Computational notebook: a 74-residue minibinder against a TetR/AcrR-family ligand-binding domain

The target was the C-terminal ligand-binding domain of a TetR/AcrR-family transcriptional regulator from Rhizobium. Proteins of this family typically control gene expression in response to small molecules. Every pose and every outcome below was computed by a structure prediction model, and none was measured at the bench.

Target sequence: MFRQAATSSADLSTAIGSLRGSCADRIRGLLLISYESTANDRKTRELLRLSLAEGTRFPEAVDFYHGKFIAPTLAALTALVEQGVKSGEFRQDAAAHAPDVLASSIFHVAVWRLMFAGRKPIDGKAIVEAHIDLVMSGLVQRSGRRY

Starting binder sequence: SEEAIAAQRREDARDMLTLLAIVFRGLMEEGSNPPADRRLLRGQLNEAEIYFEAAGVEDEDFEALRAEIEEVLA

In the starting pose, two binder helices lay against a mostly helical face of the target. Down helix 1, binder Leu19, Ile22, Val23 and Leu27 covered a nonpolar strip formed by target Leu47, Leu50, Phe58, Ala61 and Phe64. Charged pairs surrounded that strip: binder Glu11 and Asp15 with target Lys68, binder Asp12 and Asp15 with target Lys43, and binder Glu30 and Asp37 with target Arg57. Binder Gln8 reached the target loop at Ser9 and Ala10. From helix 2, binder Leu40 touched target Leu50, Ala53 and Glu54, Glu47 paired with target Arg42, and Tyr51 rested on target Lys43. Below, "the parent" means the best design so far, from which each mutant was made.

1. Benchmarked against the parent, the Tyr51Lys mutant ranked far lower for predicted binding. In the parent, Tyr51 on binder helix 2 lay against target Lys43 and its side chain hydrogen-bonded to that residue's backbone. With Lys51 the model could not place the interface confidently, so no new contacts could be read. A likely reason is charge: the edit put a positive side chain beside target Arg42 and Lys43, both positive themselves. The parent was kept.

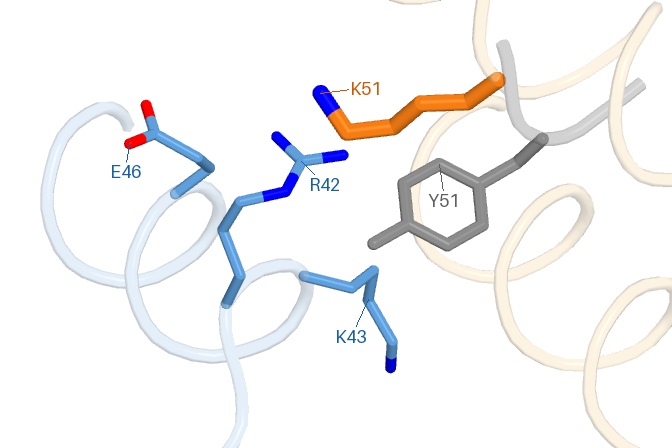
Close-up of Tyr51Lys, with the old side chain in gray, the new one in orange and target residues Arg42, Lys43 and Glu46 in blue. These views use one predicted model apiece and draw its polar contacts as dashes; some don't hold up in repeat predictions, and the text doesn't count them.

2. All told, the Leu40Met mutant was predicted to bind the target far more strongly. Leu40, on binder helix 2, had touched target Leu50, Ala53 and Glu54; Met40 touched Glu54 and Phe58 instead. The whole pose shifted. Binder Tyr51 gained a hydrogen bond to target Arg42, while Met16 let go of target Leu47 and Leu19 let go of Ala61 and Phe64. Perhaps the long, flexible, nonpolar methionine suited the surface around Phe58, though the shift makes any single cause uncertain. Leu40Met was carried forward into the new parent.

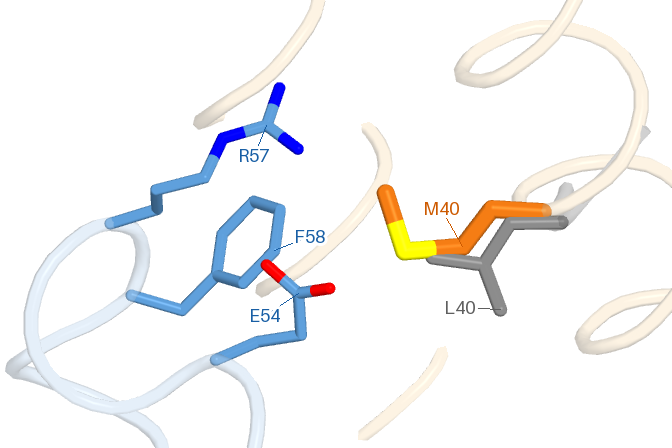
Close-up of Leu40Met, the old binder laid onto the new pose, with target residues Glu54, Arg57 and Phe58.

3. Mutant Leu17Val -> predicted affinity: large loss. Position 17 sits on binder helix 1 and had no steady contact with the target, either as leucine or as valine. The edit only trimmed a nonpolar side chain slightly, and the contacts do not explain so large a drop. The parent was kept.

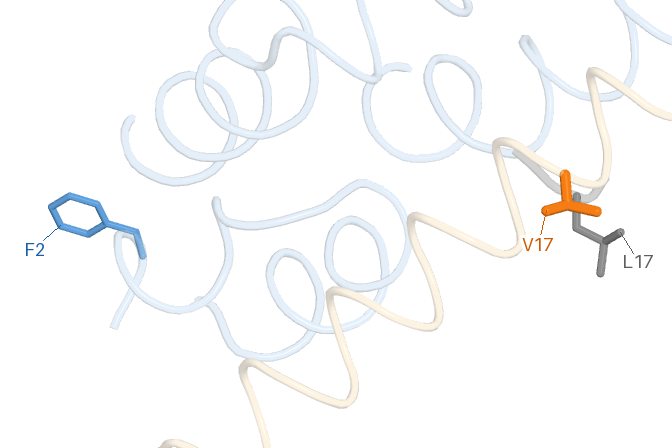
Close-up of Leu17Val, with target residue Phe2.

4. Benchmarked against the parent, the Glu30Tyr mutant ranked far lower for predicted binding. Glu30, toward the end of binder helix 1, had formed a salt bridge with target Arg57. Tyr30 still met Arg57, resting against it and hydrogen-bonding to its backbone through the side chain. What it lacked was a negative charge, and losing the charge pairing probably cost more than the new contacts returned. The parent was kept.

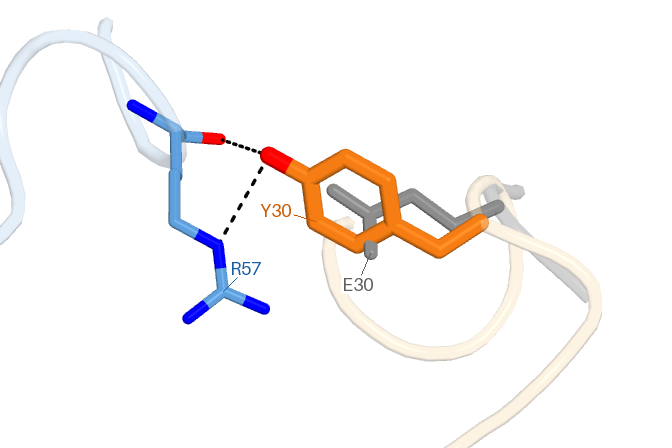
Close-up of Glu30Tyr, with target residue Arg57.

5. All told, the Ala7Gly/Glu30Thr mutant was predicted to bind the target far more weakly. Position 7, near the start of binder helix 1, had no steady target contact before or after. At position 30, the salt bridge to target Arg57 disappeared and Thr30 made no steady contact in its place. The loss of that bridge, which an uncharged threonine cannot form, is a plausible contributor, but the two edits came together and their shares cannot be separated. The parent was kept.

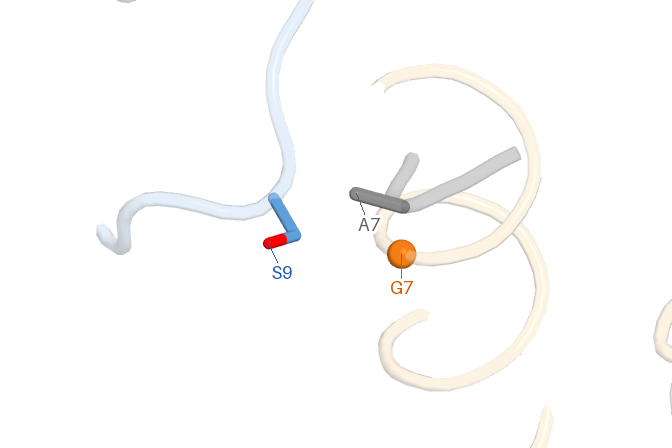
Close-up of Ala7Gly, with target residue Ser9.

6. Mutant Arg25Ala/Glu30Asp -> predicted affinity: large loss. Both positions are on binder helix 1, and each had supplied a salt bridge: Arg25 to target Glu60, Glu30 to target Arg57. Neither Ala25 nor Asp30 kept a steady contact. Alanine has no charge to offer, while aspartate keeps the charge on a shorter side chain, which may have left it short of Arg57. Binder Leu19 gained a contact with target Ala61, evidently not enough to compensate. Which edit did more harm is unresolved, and the parent was kept.

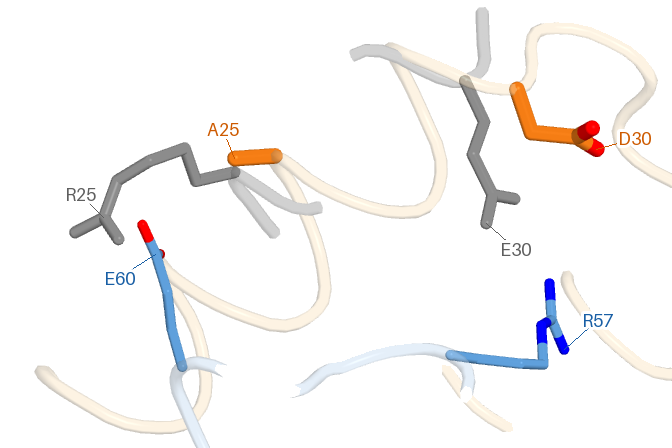
Close-up of Glu30Asp and Arg25Ala, with target residues Arg57 and Glu60.

7. Benchmarked against the parent, the Glu11Asn/Leu19Thr mutant ranked far lower for predicted binding. Both edits were on binder helix 1. Glu11 had touched target Ala10 and formed a salt bridge with Lys68, while Leu19 had covered target Leu47 and Leu50. The mutant's interface could not be placed with confidence. One edit removed a negative charge facing a lysine and the other put a polar group against two leucines; either could have hurt, and the pair does not say which. The parent was kept.

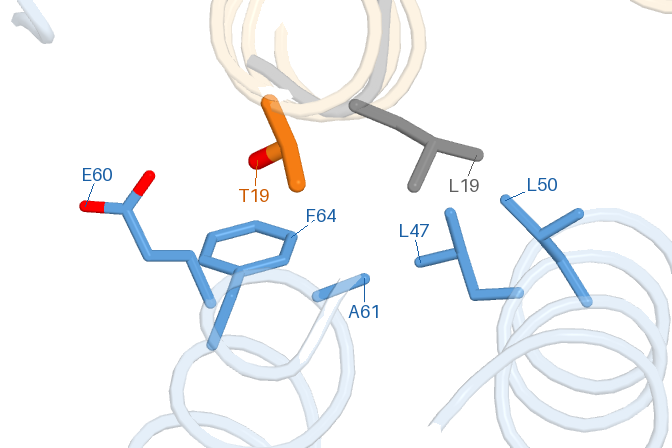
Close-up of Leu19Thr, the mutant laid onto the parent's pose, with target residues Leu47, Leu50, Glu60, Ala61 and Phe64.

8. All told, the Glu47Asp/Tyr51Glu mutant was predicted to bind the target far more weakly. On binder helix 2, Asp47 kept the salt bridge to target Arg42. Glu51 gave up tyrosine's hydrogen bond to Arg42 but stayed against target Lys43 and formed a salt bridge with it. The pose shifted, and binder Leu19 picked up target Ala61. An added charge pair therefore did not rescue the mutant; the missing aromatic ring at position 51 may be part of the reason, though the edits were not tested apart. The parent was kept.

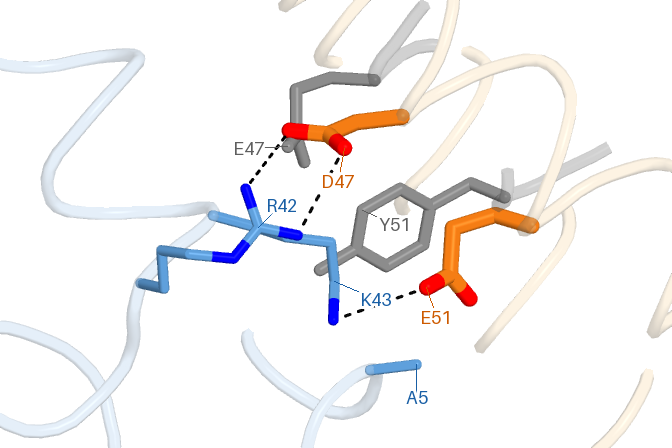
Close-up of Tyr51Glu and Glu47Asp, the old binder laid onto the new pose, with target residues Ala5, Arg42 and Lys43.

9. Mutant Glu11Pro/Glu47Asp -> predicted affinity: large loss. Pro11 on binder helix 1 lost both the contact with target Ala10 and the salt bridge to Lys68. On helix 2, Asp47 this time lost its bridge to target Arg42, and the pose shifted. Proline carries no charge and tends to disrupt a helix, so it is a reasonable suspect, but the paired edit keeps that unproven. The parent was kept.

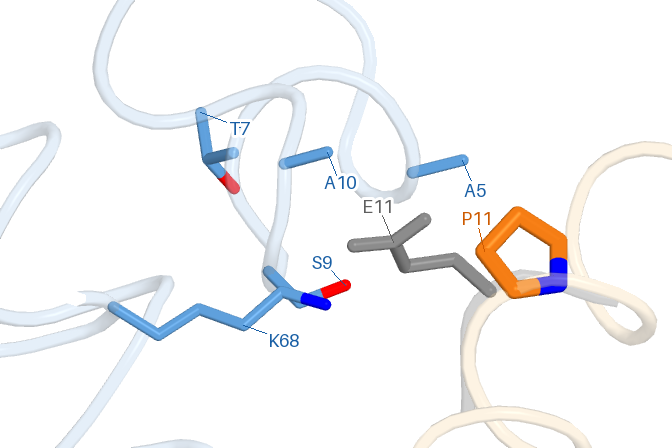
Close-up of Glu11Pro, with target residues Ala5, Thr7, Ser9, Ala10 and Lys68.

10. Benchmarked against the parent, the Asp12Ser mutant ranked far lower for predicted binding. Asp12, on binder helix 1, had rested against target Lys43 and formed a salt bridge with it. With Ser12 the model gave no trustworthy placement. Serine is small and uncharged, so it could not have replaced the pairing with the lysine, which probably mattered here. The parent was kept.

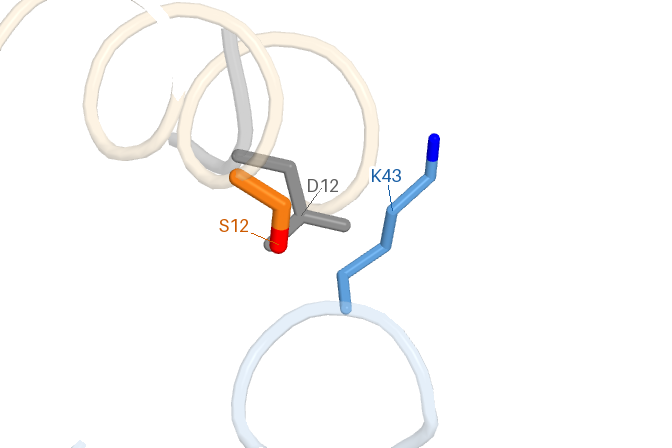
Close-up of Asp12Ser, with target residue Lys43.

11. All told, the Met16Glu mutant was predicted to bind the target far more weakly. Met16, on binder helix 1, had lain along target Lys43. Glu16 might have been expected to pair with that lysine, yet the interface could no longer be placed reliably. Target Leu47 is also close by, and a charged side chain is a poor partner for a leucine, which may explain the drop. The parent was kept.

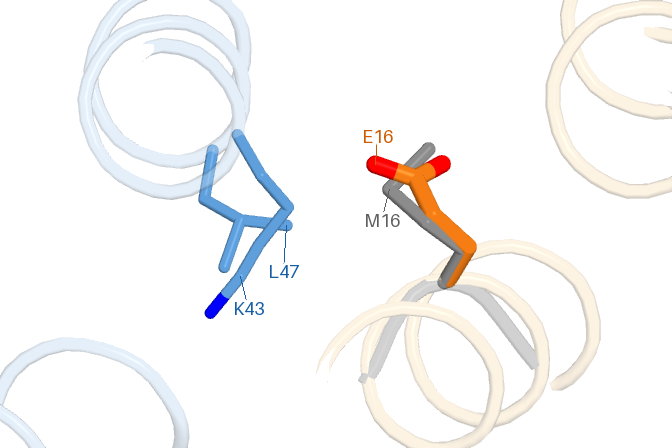
Close-up of Met16Glu, the mutant laid onto the parent's pose, with target residues Lys43 and Leu47.

12. Mutant Leu19Ala/Glu47Ser -> predicted affinity: plain gain. On binder helix 1, Ala19 made only slight contact with target Leu47 and Leu50, which Leu19 had covered. On helix 2, Ser47 gave up the salt bridge to target Arg42 and only grazed Glu46. Other binder residues gained contacts: Met16 reached target Leu47, Val23 reached Leu50, and Tyr51 exchanged its hydrogen bond to Arg42 for one to Glu46. The smaller alanine may have let these neighbors settle closer, but the edits came as a pair and neither earns the credit alone. Both were carried forward into the new parent.

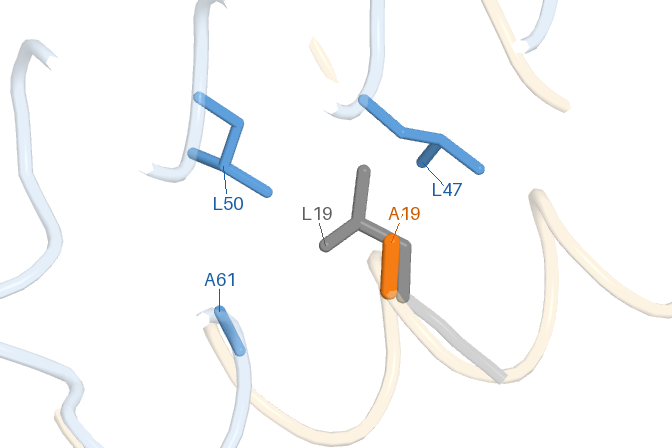
Close-up of Leu19Ala, with target residues Leu47, Leu50 and Ala61.

13. Benchmarked against the parent, the Glu29Arg mutant ranked about equally for predicted binding. Glu29, on binder helix 1, had no steady target contact; Arg29 formed a new salt bridge with target Glu60. That the extra pair brought no predicted benefit may be because binder Arg25 already paired with the same glutamate. The edit was not carried forward, and the parent was kept.

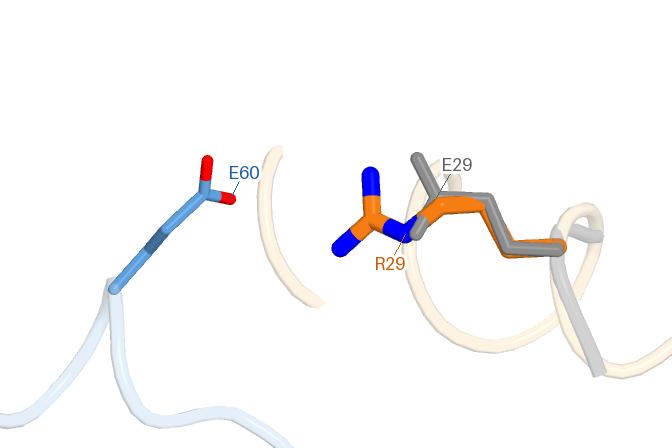
Close-up of Glu29Arg, with target residue Glu60.

14. All told, the Leu27Phe mutant was predicted to bind the target far more weakly. Leu27, on binder helix 1, had lain against target Phe58. Phe27 kept only a slight contact with that residue, although two aromatic rings might have seemed a natural match. The bulkier ring possibly did not fit the space leucine had filled. The parent was kept.

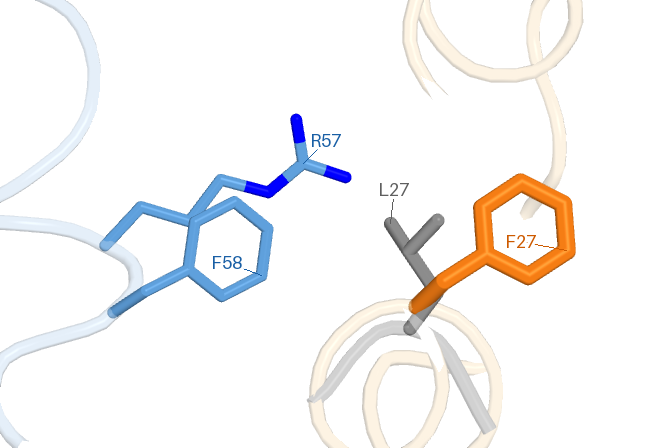
Close-up of Leu27Phe, with target residues Arg57 and Phe58.

15. Mutant Gln8Trp/Val23Thr -> predicted affinity: large loss. Gln8, near the start of binder helix 1, had only brushed target Ser8, Ser9 and Ala10, whereas Val23 had been pressed against target Leu50 and Phe58. The mutant had no reliably placed interface. Threonine's polar group suits that nonpolar pair less well than valine, and tryptophan is far larger than glutamine; the contribution of each is unknown. The parent was kept.

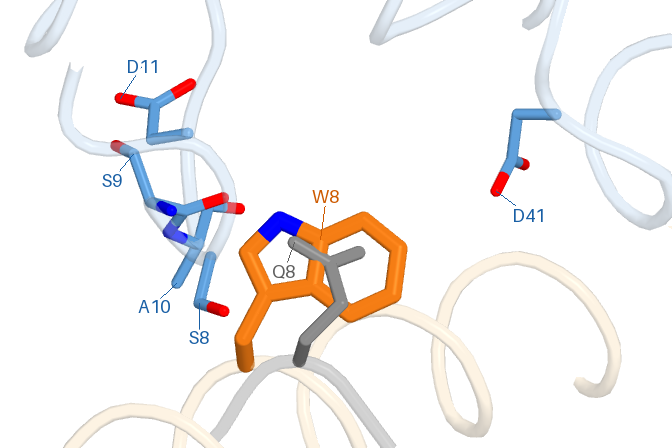
Close-up of Gln8Trp, the mutant laid onto the parent's pose, with target residues Ser8, Ser9, Ala10, Asp11 and Asp41.

16. Benchmarked against the parent, the Asp12Glu mutant ranked far lower for predicted binding. Asp12 had paired with target Lys43 while sitting near target Asp41, a residue of like charge. Glu12 kept the negative charge, but the interface could not be placed confidently. Since only length changed, the site probably had little room for a longer acid. The parent was kept.

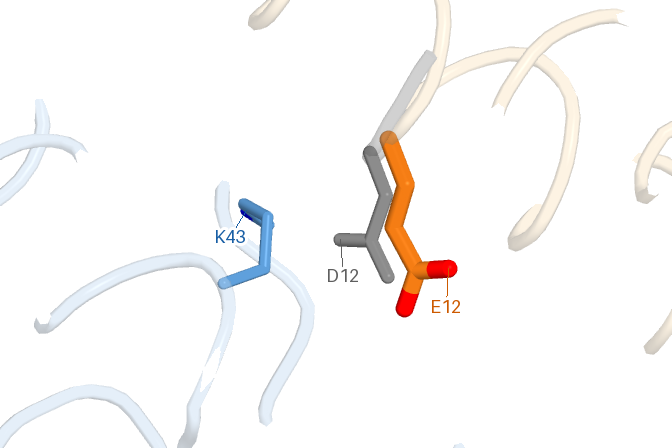
Close-up of Asp12Glu, with target residue Lys43.

17. All told, the Ile22Thr mutant was predicted to bind the target far more weakly. Ile22, in the middle of binder helix 1, had rested on target Glu60 and Ala61. With Thr22 no dependable pose emerged. Threonine is smaller and more polar than isoleucine, so lost nonpolar cover over Ala61 is a likely reason. The parent was kept.

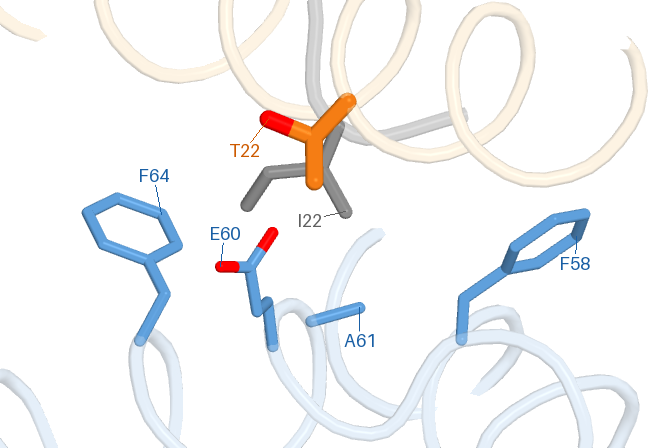
Close-up of Ile22Thr, the mutant laid onto the parent's pose, with target residues Phe58, Glu60, Ala61 and Phe64.

18. Mutant Thr18Leu/Ile22Met -> predicted affinity: large loss. On binder helix 1, Thr18 had touched target Phe64 and Ile22 had covered target Glu60 and Ala61. Both replacements were nonpolar, yet the interface again could not be placed with confidence. Greater greasiness was evidently not sufficient; the changed shapes may have fitted poorly, but the two edits cannot be told apart. The parent was kept.

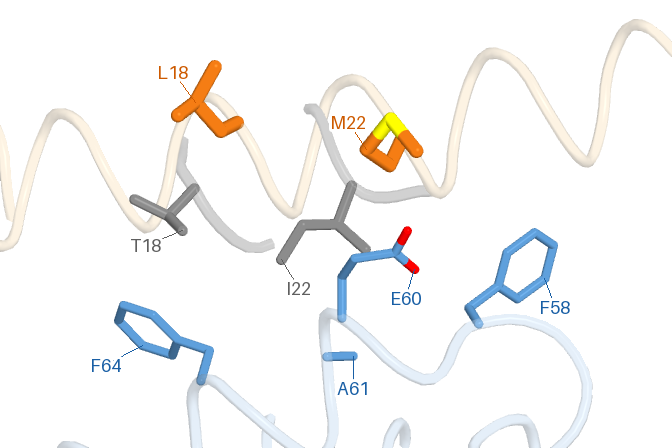
Close-up of Ile22Met and Thr18Leu, with target residues Phe58, Glu60, Ala61 and Phe64.

The best design overall was therefore the parent from trial 12, carrying Leu19Ala/Leu40Met/Glu47Ser. It was predicted to bind far more strongly than the starting design, with a confidently modelled interface.

Final binder sequence: SEEAIAAQRREDARDMLTALAIVFRGLMEEGSNPPADRRMLRGQLNSAEIYFEAAGVEDEDFEALRAEIEEVLA

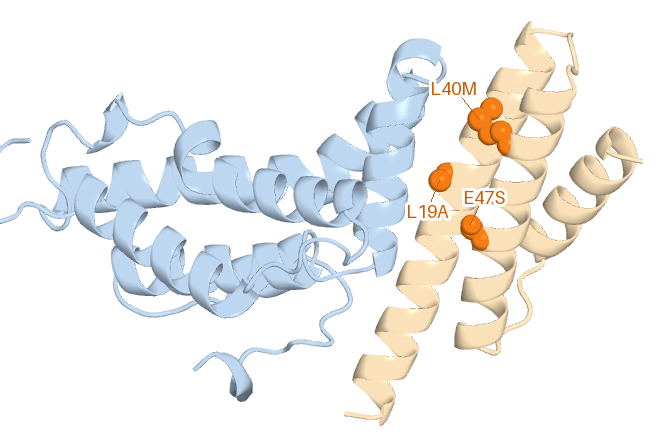
The whole final complex, target in pale blue and binder in pale orange, with the side chains that differ from the start as orange spheres.

What this target wanted, as far as the predictions go, was a nonpolar strip with well-matched charges around it. Along binder helix 1, they favored Met16 over a charged residue near target Lys43 and Leu47, isoleucine over threonine at position 22 against Ala61, and leucine over phenylalanine at 27 against Phe58. Val23, over Leu50 and Phe58, also looked worth keeping, though its only test was paired. At position 19, alanine was tolerated or better alongside Ser47, while threonine failed alongside another edit.

Among the charges, the predictions favored aspartate at 12 for target Lys43, where both serine and the longer glutamate failed, and glutamate at 30 for Arg57, where no replacement kept the salt bridge. Glu11 facing Lys68 and Arg25 facing Glu60 also seemed useful, but were tested only in pairs. The bridge from Glu47 to Arg42 looked dispensable in the one pairing that dropped it for serine.

On binder helix 2, methionine at 40 was favored near Glu54 and Phe58, and tyrosine at 51 near Lys43 and Glu46. The predictions advised against lysine at 51 and gave no support to glutamate there. They also cautioned against counting contacts: a new salt bridge at 29 brought no gain, and a small change at 17, away from the target, came with a large loss that the contacts leave unexplained.